The target is a thioesterase superfamily protein from Cyanobacteriota. Its binding site combines strand residues with neighboring loops, and its side chains are a mix of nonpolar and polar ones, including several lysines and arginines.

Target sequence: MTHRWFDYRFRVQPHHTDYSGVVWHGTYIQWMETARVECLRSLEFAFEEFVEAGYDLPVVDLQLRYHQPLTLGTEGLVRTRLDVKQRVKLTWLYEIYNTTPETPQLCITGHALLVPIDMTKRKIARRLPTKLQPMFDSLVEYFAA

The starting design is an 81-residue minibinder: MRIIINLYRDGELVNRVIIEHEGPSPPTLSEAKAALKRKGLDSDMAEELAIYIMLAIILNPGAKEIEFEVSVEDLEEDINQ

The predicted pose of the binder on its target:
């Protein structure tokens, strides 16, 4: 089955690496977050309205598998997509590639589980205000294709 | 750390679950689920309640003991079939 992915391209800079030019494991987490944020922005997800209404979207679980390292001076790609099987829990899937070679090499796979919370009630936001619901619907529709 | 969960149904306390987690880091989602199953919760209930545990930890950074309330109705609603 072919899935729709959102792509975020990057180049490995010195501040992404340790002294030997190997990407820090924490940098991958930053790239994953950036890709998700850029994806949400591209789909006009108004996160600031979400927060202003008293909600948050924390990451409650994060898993990465390291297949091959990335190094200074290489080009890369983060692919991300939302697994649309569940309505409240938002599982974002990730693949990170070294795209410097002609055939991209898979370096990282992973996922992040995000759960919307009502900060006032301090519980899972199962029902969102009518104003906010369309942005979640658009996100789900985009990845359901 | 110690995690205390007070489960309510119709405003009445029907269960109080206490999880002890040893180590330098808070439990992972998988560890929380496993601990709840050891306390007798079924798999679906344990999974949903484990998410509440993770949220409680996120909302209380650095805490060695966390106590919170959850309604059984909310958990049953979370178990979307």
């Amino acid at each position: 089955m072919t899935h729709r992915w959102f792509d975020y391209r990057f180049r490995v800079q010195p501040h992404h690496t340790d002294y030997s030019g190997v990407v820090w494991h924490g940098t991958y987490i930053q790239w994953m977050e950036t890709a998700r944020v850029e994806c949400l922005r591209s789909l006009e997800f108004a996160f600031e309205e979400f927060v202003e209404a008293g909600y948050d979207l924390p990451v409650v679980d994060l898993q990465l598998r390291y297949h091959q390292p990335l190094t200074l001076g290489t080009e890369g790609l983060v692919r991300t997509r939302l697994d649309v099987k569940q309505r409240v829990k938002l599982t974002w899937l990730y693949e990170i590639y070294n795209t410097t070679p002609e055939t991209p090499q898979l370096c990282i796979t992973g996922h992040a589980l995000l759960v919307p919370i009502d900060m006032t009630k301090r519980k899972i936001a199962r029902r969102l205000p009518t104003k906010l619901q369309p942005m979640f619907d658009s996100l789900v529709e985009y990845f359901a294709a | 750390m110690r995690i205390i969960i007070n489960l309510y149904r119709d405003g009445e306390l029907v269960n109080r679950v206490i999880i002890e987690h040893e180590g330098p880091s808070p439990p992972t989602l998988s560890e929380a689920k496993a601990a709840l199953k050891r306390k007798g919760l079924d798999s679906d209930m344990a999974e949903e309640l484990a998410i509440y545990i993770m949220l409680a930890i996120i909302l209380n950074p650095g805490a060695k003991e966390i106590e919170f309330e959850v309604s059984v109705e909310d958990l049953e609603e979370d178990i979307n079939q």

Every structure here is computed, and every verdict on binding is a prediction drawn from a modeled interface, not a measurement.

At the start, the binder's second helix lies across the site, making contacts from Glu48 through Leu59. Its first helix contributes Leu29, and its third reaches the target's Lys123 and Arg126. Each variant is built on the best design so far, the incumbent, and compared with it.

Consider Leu55 to Arg together with Glu77 to Asp. Leu55, in the second helix, rests against the target's Val60 and Ile117, while Glu77, in the third, lies against the target's Arg126. Predicted affinity drops sharply, and the starting design stays. The variant has no reliable bound position, so there are no new contacts to inspect. Putting a charge among nonpolar side chains is a plausible cause, though the two changes are not tested separately.

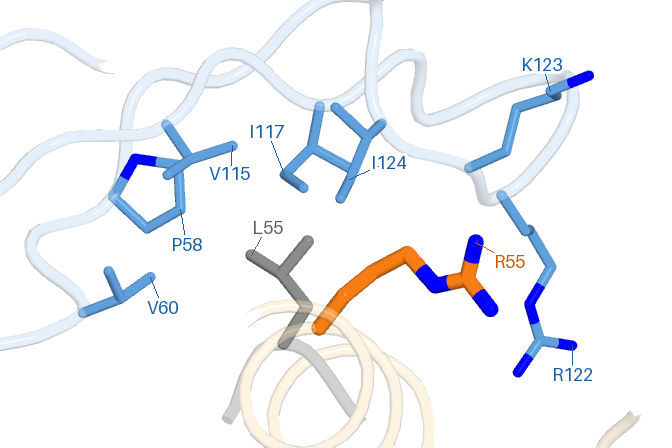
Leu55 to Arg, with the old side chain in gray, the new one in orange, and target residues including Val60, Val115 and Ile117 in blue. Only one of the repeated predictions is pictured each time, with dashes for its possible hydrogen bonds; some don't hold up in repeat predictions, and the text doesn't count them.

Glu77 to Met replaces that same acidic neighbor of the target's Arg126 with a flexible, uncharged side chain. In this variant, predicted recognition of the target is intact but no better, so the change is not kept. Met77 also leans on Arg126, while the binder's Ile58 loses touch with the target's Pro58. The charge at position 77 appears dispensable.

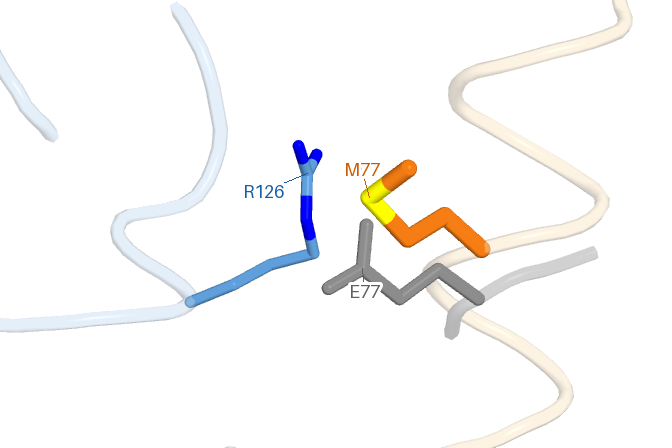
Glu77 to Met beside the target's Arg126.

Asp74 to Trp puts a large aromatic ring in the third helix, where the aspartate forms a salt bridge with the target's Lys123. The computed effect on binding is essentially null, and Asp74 stays. The tryptophan lies against the target's Lys123 and Arg126. Both have long side chains that a ring can rest on, so the new packing may offset the lost charge pair.

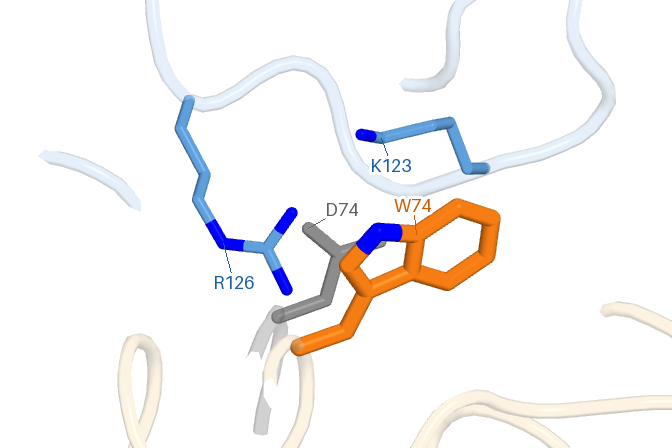
Asp74 to Trp with the target's Lys123 and Arg126.

Asn60 to Glu alters a binder loop residue that only grazes the target's Arg122. Swap it in and the design is expected to bind much like the incumbent, which holds its place. Glu60 finds no lasting partner, and the binder's Ile58 again leaves the target's Pro58. Placing an acid near an arginine does not guarantee a salt bridge.

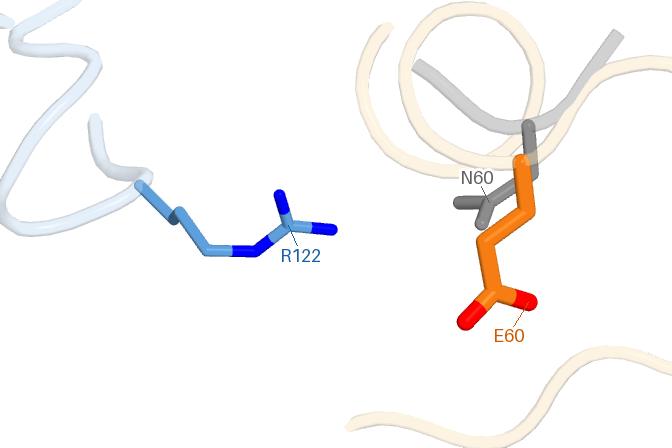
Asn60 to Glu near the target's Arg122.

Leu29 to Pro comes paired with Ile51 to Leu. Leu29 touches the target's Asp61 from the first helix, and Ile51 touches the target's Lys89 from the second. The variant is predicted to be strongly affinity-lowering and is dropped. No dependable complex emerges. Proline lacks the backbone NH that a helix uses for hydrogen bonding, making it a natural suspect, but the altered branching at position 51 could also contribute.

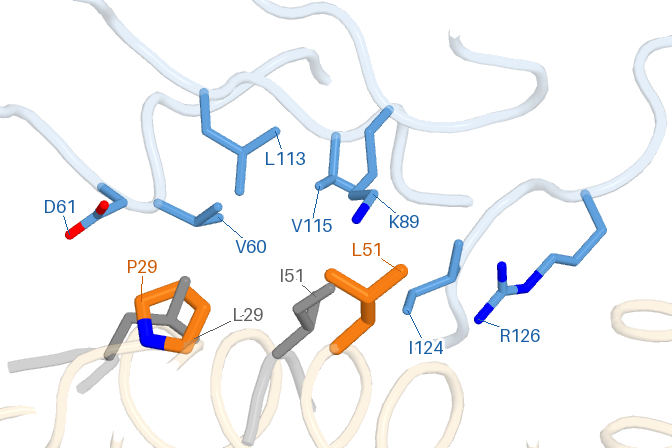
Leu29 to Pro and Ile51 to Leu, with target residues including Asp61, Lys89 and Leu113.

Glu48 to Asn and Glu77 to Ala remove two binder acids, the first salt-bridged to the target's Lys89 and the second resting on its Arg126. The predicted call is no real difference, and neither change is kept. Asn48 has no stable contact, and Ala77 only brushes Arg126. The binder's neighboring Glu47 takes over the bridge to Lys89, which may cushion the loss here.

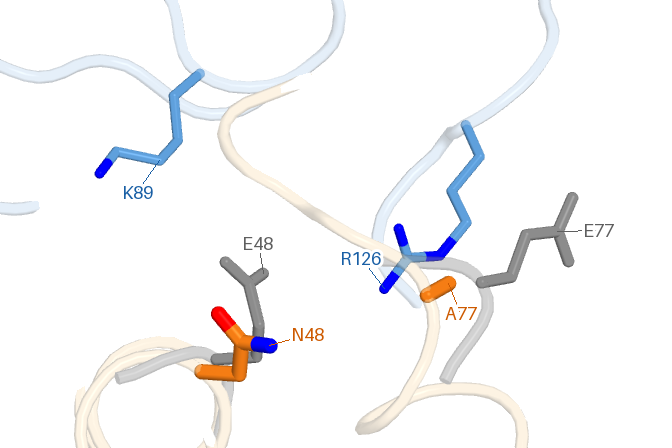
Glu48 to Asn and Glu77 to Ala with the target's Lys89 and Arg126.

Now take Tyr52 to Glu, at a second-helix position where the ring sits against the target's Ile124. Predicted affinity rises, and this variant becomes the incumbent. Glu52 keeps the Ile124 contact and adds a salt bridge to the target's Arg126. Elsewhere, the binder's Leu55 reaches the target's Val115, its Asn60 hydrogen-bonds to the target's Arg122, and its Gln81 hydrogen-bonds to the target's backbone at Val88. Glutamate probably suits this spot because its carbon stem can meet the isoleucine while its charged tip pairs with the arginine.

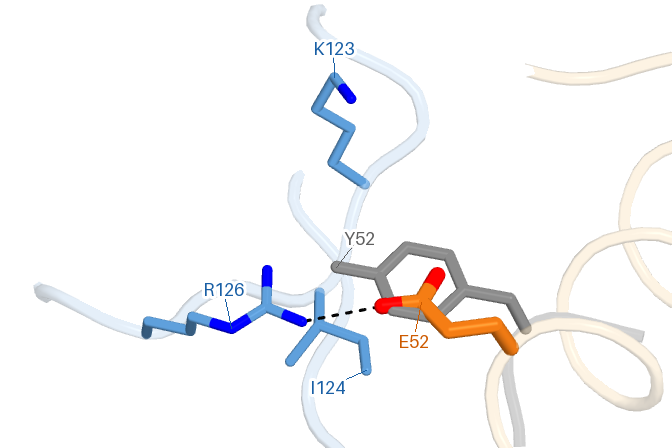
Tyr52 to Glu with the target's Lys123, Ile124 and Arg126.

Glu22 to Asp shortens a binder loop residue with no regular target contact, while Glu52 to Tyr replaces the side chain that engages the target's Ile124 and Arg126. Modeled recognition is poorer in this variant, so both glutamates stay. Tyr52 still touches Ile124 but offers Arg126 a hydrogen bond in place of a salt bridge. The binder's Asp74 pairs with the target's Lys123, yet packing on the target's Leu113 and Val115 and a backbone hydrogen bond to its Arg122 are lost. Taken with the previous variant, this supports a preference for negative charge at position 52.

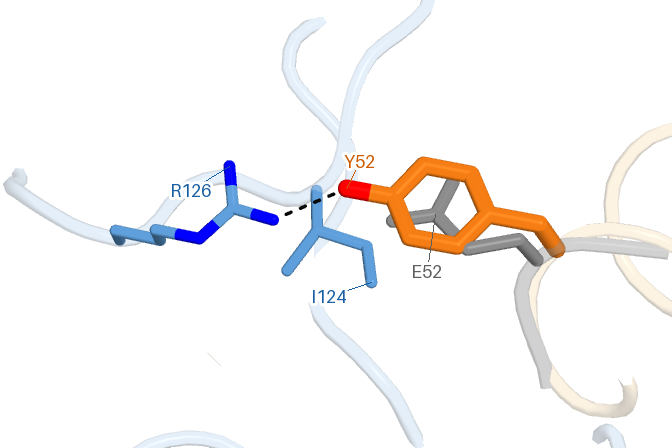
Glu52 to Tyr beside the target's Ile124 and Arg126.

Leu59 to Glu and Gln81 to Glu add two acids. Leu59, at the end of the second helix, nestles against the target's Ile117, Met119 and Arg122, with a backbone hydrogen bond to that arginine. Gln81, the binder's terminal residue, touches the target's Val88 and bonds to its backbone. The predicted effect is strongly unfavorable, and the incumbent stands.

Glu81 keeps its contacts and adds a salt bridge to the target's Lys89. Glu59 pairs with Arg122 but gives up the leucine's packing, and the binder's Glu52, Met54 and Leu55 also lose contacts. The likeliest reading is that new salt bridges cannot repay the loss of nonpolar contact along the helix, although neither change is isolated.

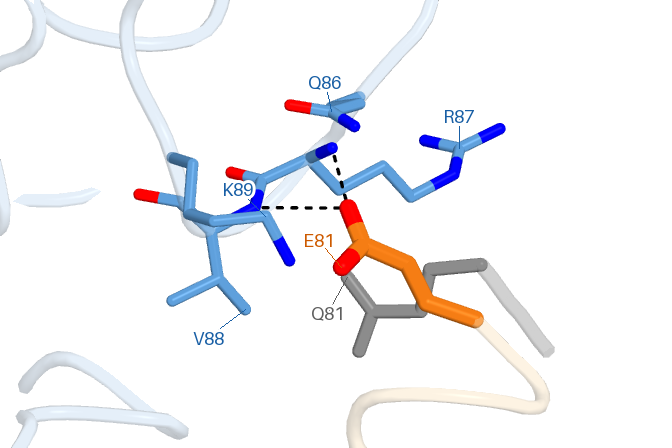
Gln81 to Glu with the target's Gln86, Arg87, Val88 and Lys89.

Leu29 to Phe enlarges the residue on the target's Asp61, while Leu55 to Val shrinks one touching the target's Val60, Val115, Ile117 and Ile124. Swap in both and the result is a stronger predicted binder, which becomes the incumbent. Phe29 stays on Asp61, and Val55 keeps Ile117 and Ile124. The binder's Ile51 now reaches Val115 and its Glu47 pairs with the target's Lys89, while Gln81 loses its hydrogen bond. A compact residue at position 55 may let the helix settle more comfortably, but the gain belongs to the pair.

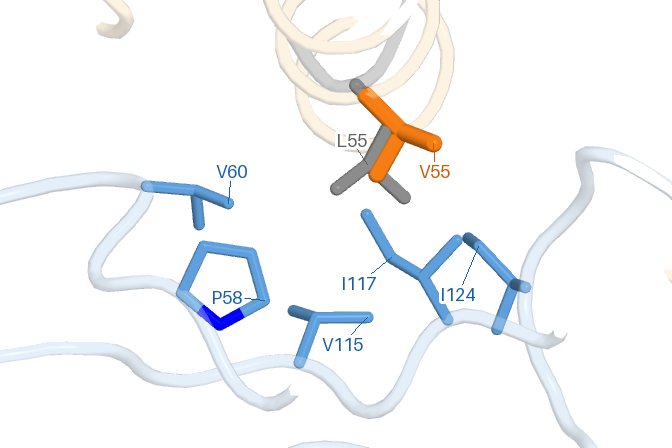
Leu55 to Val among the target's Pro58, Val60, Val115, Ile117 and Ile124.

Phe29 to Leu and Met54 to Ile change the binder residues resting on the target's Asp61 and Val60, respectively. The combination is computed to be affinity-enhancing, and it is carried forward with Glu52 and Val55. Both new side chains keep the same partners. The binder's Asp78 replaces Glu47 in bridging to the target's Lys89, Gln81 bonds to the target's backbone at Arg87, and Ile51 leaves the target's Val115. Isoleucine is less flexible than methionine and may give the second helix a firmer surface against Val60, though the contacts do not show which change matters.

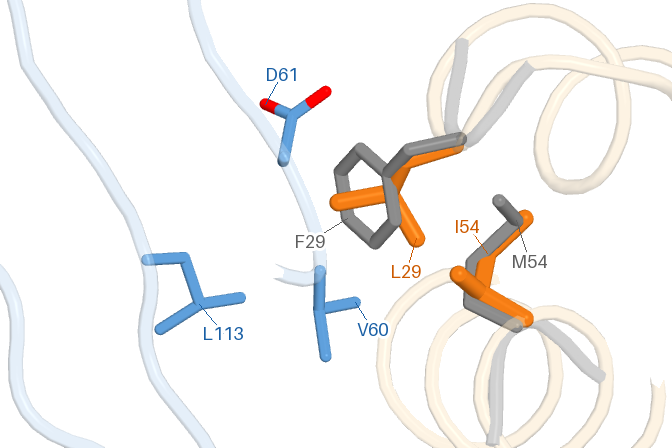
Phe29 to Leu and Met54 to Ile with the target's Val60, Asp61 and Leu113.

Leu29 to Phe is next combined with Leu59 to His, changing the leucine on the target's Asp61 and the one against its Ile117, Met119 and Arg122. The call on predicted binding is far worse, so both leucines remain. Phe29 keeps its partner. His59 holds on to Arg122 but loses Ile117 and Met119. The binder's Ser30 gains a hydrogen bond to the target's Gln63, and the acids around the target's Lys89 rearrange. Since Phe29 has already appeared in an improved design, suspicion falls on position 59, where both polar replacements abandon the same nonpolar partners.

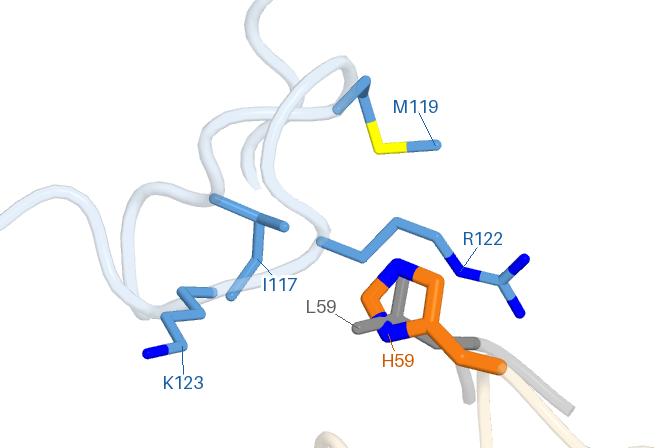
Leu59 to His with the target's Ile117, Met119, Arg122 and Lys123.

Consider Val55 to Trp with Asp78 to Tyr. Val55 sits against the target's Ile117 and Ile124, and Asp78, in the third helix, bridges to the target's Lys89 and Arg126. Predicted affinity falls far below the incumbent's, and the pair is set aside. The binder cannot be placed on the target with confidence. Tryptophan may be too bulky for a space that accepts valine or leucine, and tyrosine removes a charge between basic residues. Either or both could be responsible.

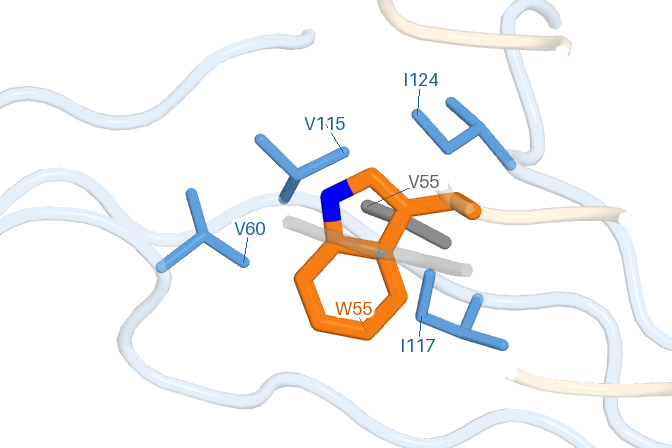
Val55 to Trp among the target's Val60, Val115, Ile117 and Ile124.

Leu29 to Ala trims the side chain on the target's Asp61 to a methyl group. Here recognition is predicted to be poorer, and leucine stays. Ala29 still touches Asp61, while the binder's Gln81 loses its bond to the target's Arg87 backbone. Alanine is comfortable in helices, so the loss more likely reflects the smaller surface it offers for packing.

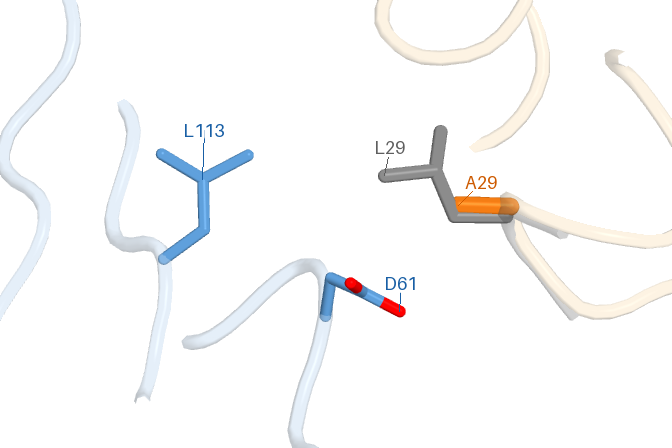
Leu29 to Ala near the target's Asp61 and Leu113.

Ile51 to Glu introduces an acid where the second helix meets the target's Lys89 and Leu113. Its modeled effect on binding is strongly unfavorable, and it is not adopted. Glu51 touches both residues and even forms a salt bridge with Lys89, but the binder's Asp78 loses its own bridge to that lysine and Gln81 loses its hydrogen bond. The variant seems to trade one charge pair for another while paying to pull a carboxylate out of water beside a leucine.

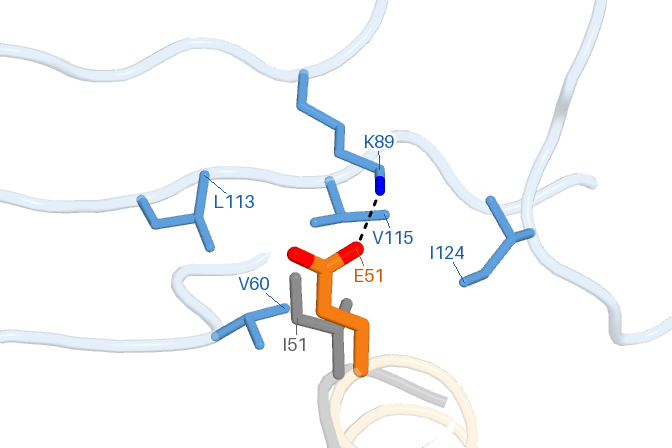
Ile51 to Glu with target residues including Lys89, Leu113 and Val115.

Glu52 to Ser shortens the residue that lies on the target's Ile124 and pairs with its Arg126. With serine swapped in, the design is expected to be a weaker binder, so Glu52 is retained. Ser52 scarcely reaches either partner, and the binder's Asp78 loses its bridge to the target's Lys89. This suggests that glutamate's advantage over tyrosine comes from reach and charge, beyond simply removing a bulky ring.

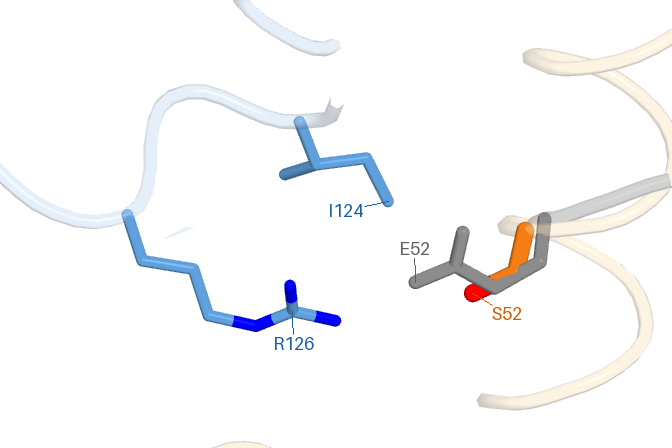
Glu52 to Ser beside the target's Ile124 and Arg126.

Leu29 to Phe and Glu48 to Leu alter the contact with the target's Asp61 and a salt bridge to its Lys89. This variant is predicted to be affinity-lowering, leaving the incumbent in place. Phe29 touches both Asp61 and the target's Leu113, while Leu48 merely skims the target's Val88. The binder's Glu47 picks up Lys89, but Asp78 lets go of it and rests on Val88. Poorer charge pairing around the lysine may be the cause. However, the earlier Asn48 variant tolerates losing this glutamate, and Phe29 is never tested alone, so the explanation remains open.

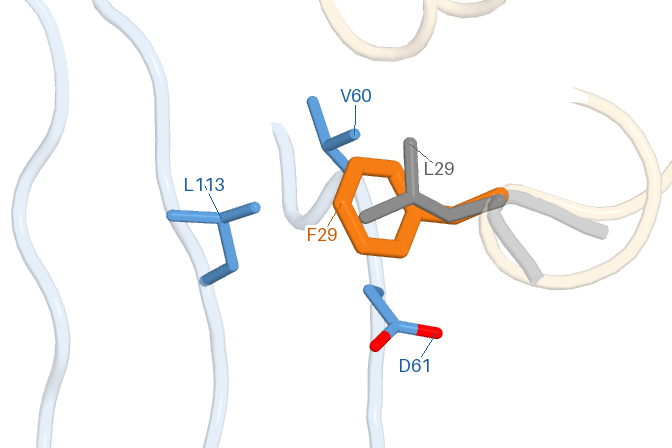
Leu29 to Phe with the target's Val60, Asp61 and Leu113.

The best design overall carries Tyr52 to Glu, Met54 to Ile and Leu55 to Val, and it is predicted to bind far better than the start, with a confidently modeled interface.

Final sequence: MRIIINLYRDGELVNRVIIEHEGPSPPTLSEAKAALKRKGLDSDMAEELAIEIIVAIILNPGAKEIEFEVSVEDLEEDINQ

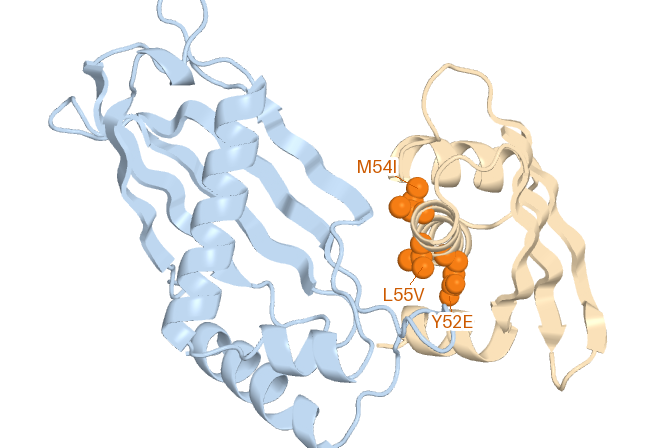
The whole final complex, with the target in pale blue, the binder in pale orange and the side chains that differ from the start as orange spheres.

For this target, the predictions favor a helix with a nonpolar face: binder Ile51 on the target's Lys89 and Leu113, Ile54 on its Val60, a compact Val55 on its Ile117 and Ile124, Ile58 on its Pro58, and Leu59 against its Ile117, Met119 and Arg122. On the neighboring helix, they prefer leucine to alanine at position 29.

Around that face, they favor acids that can reach the target's basic residues. The clearest case is the binder's Glu52, which touches the target's Ile124 and pairs with its Arg126. Binder Glu48 and Asp78 pair with the target's Lys89, and Asp78 also with Arg126, while positions 60, 74 and 77 appear more forgiving. The predictions argue against an acid at position 51 and, on the less direct evidence of paired changes, against polar residues at 59, arginine or tryptophan at 55, and proline at 29. They favor an added salt bridge where it leaves the nonpolar face intact.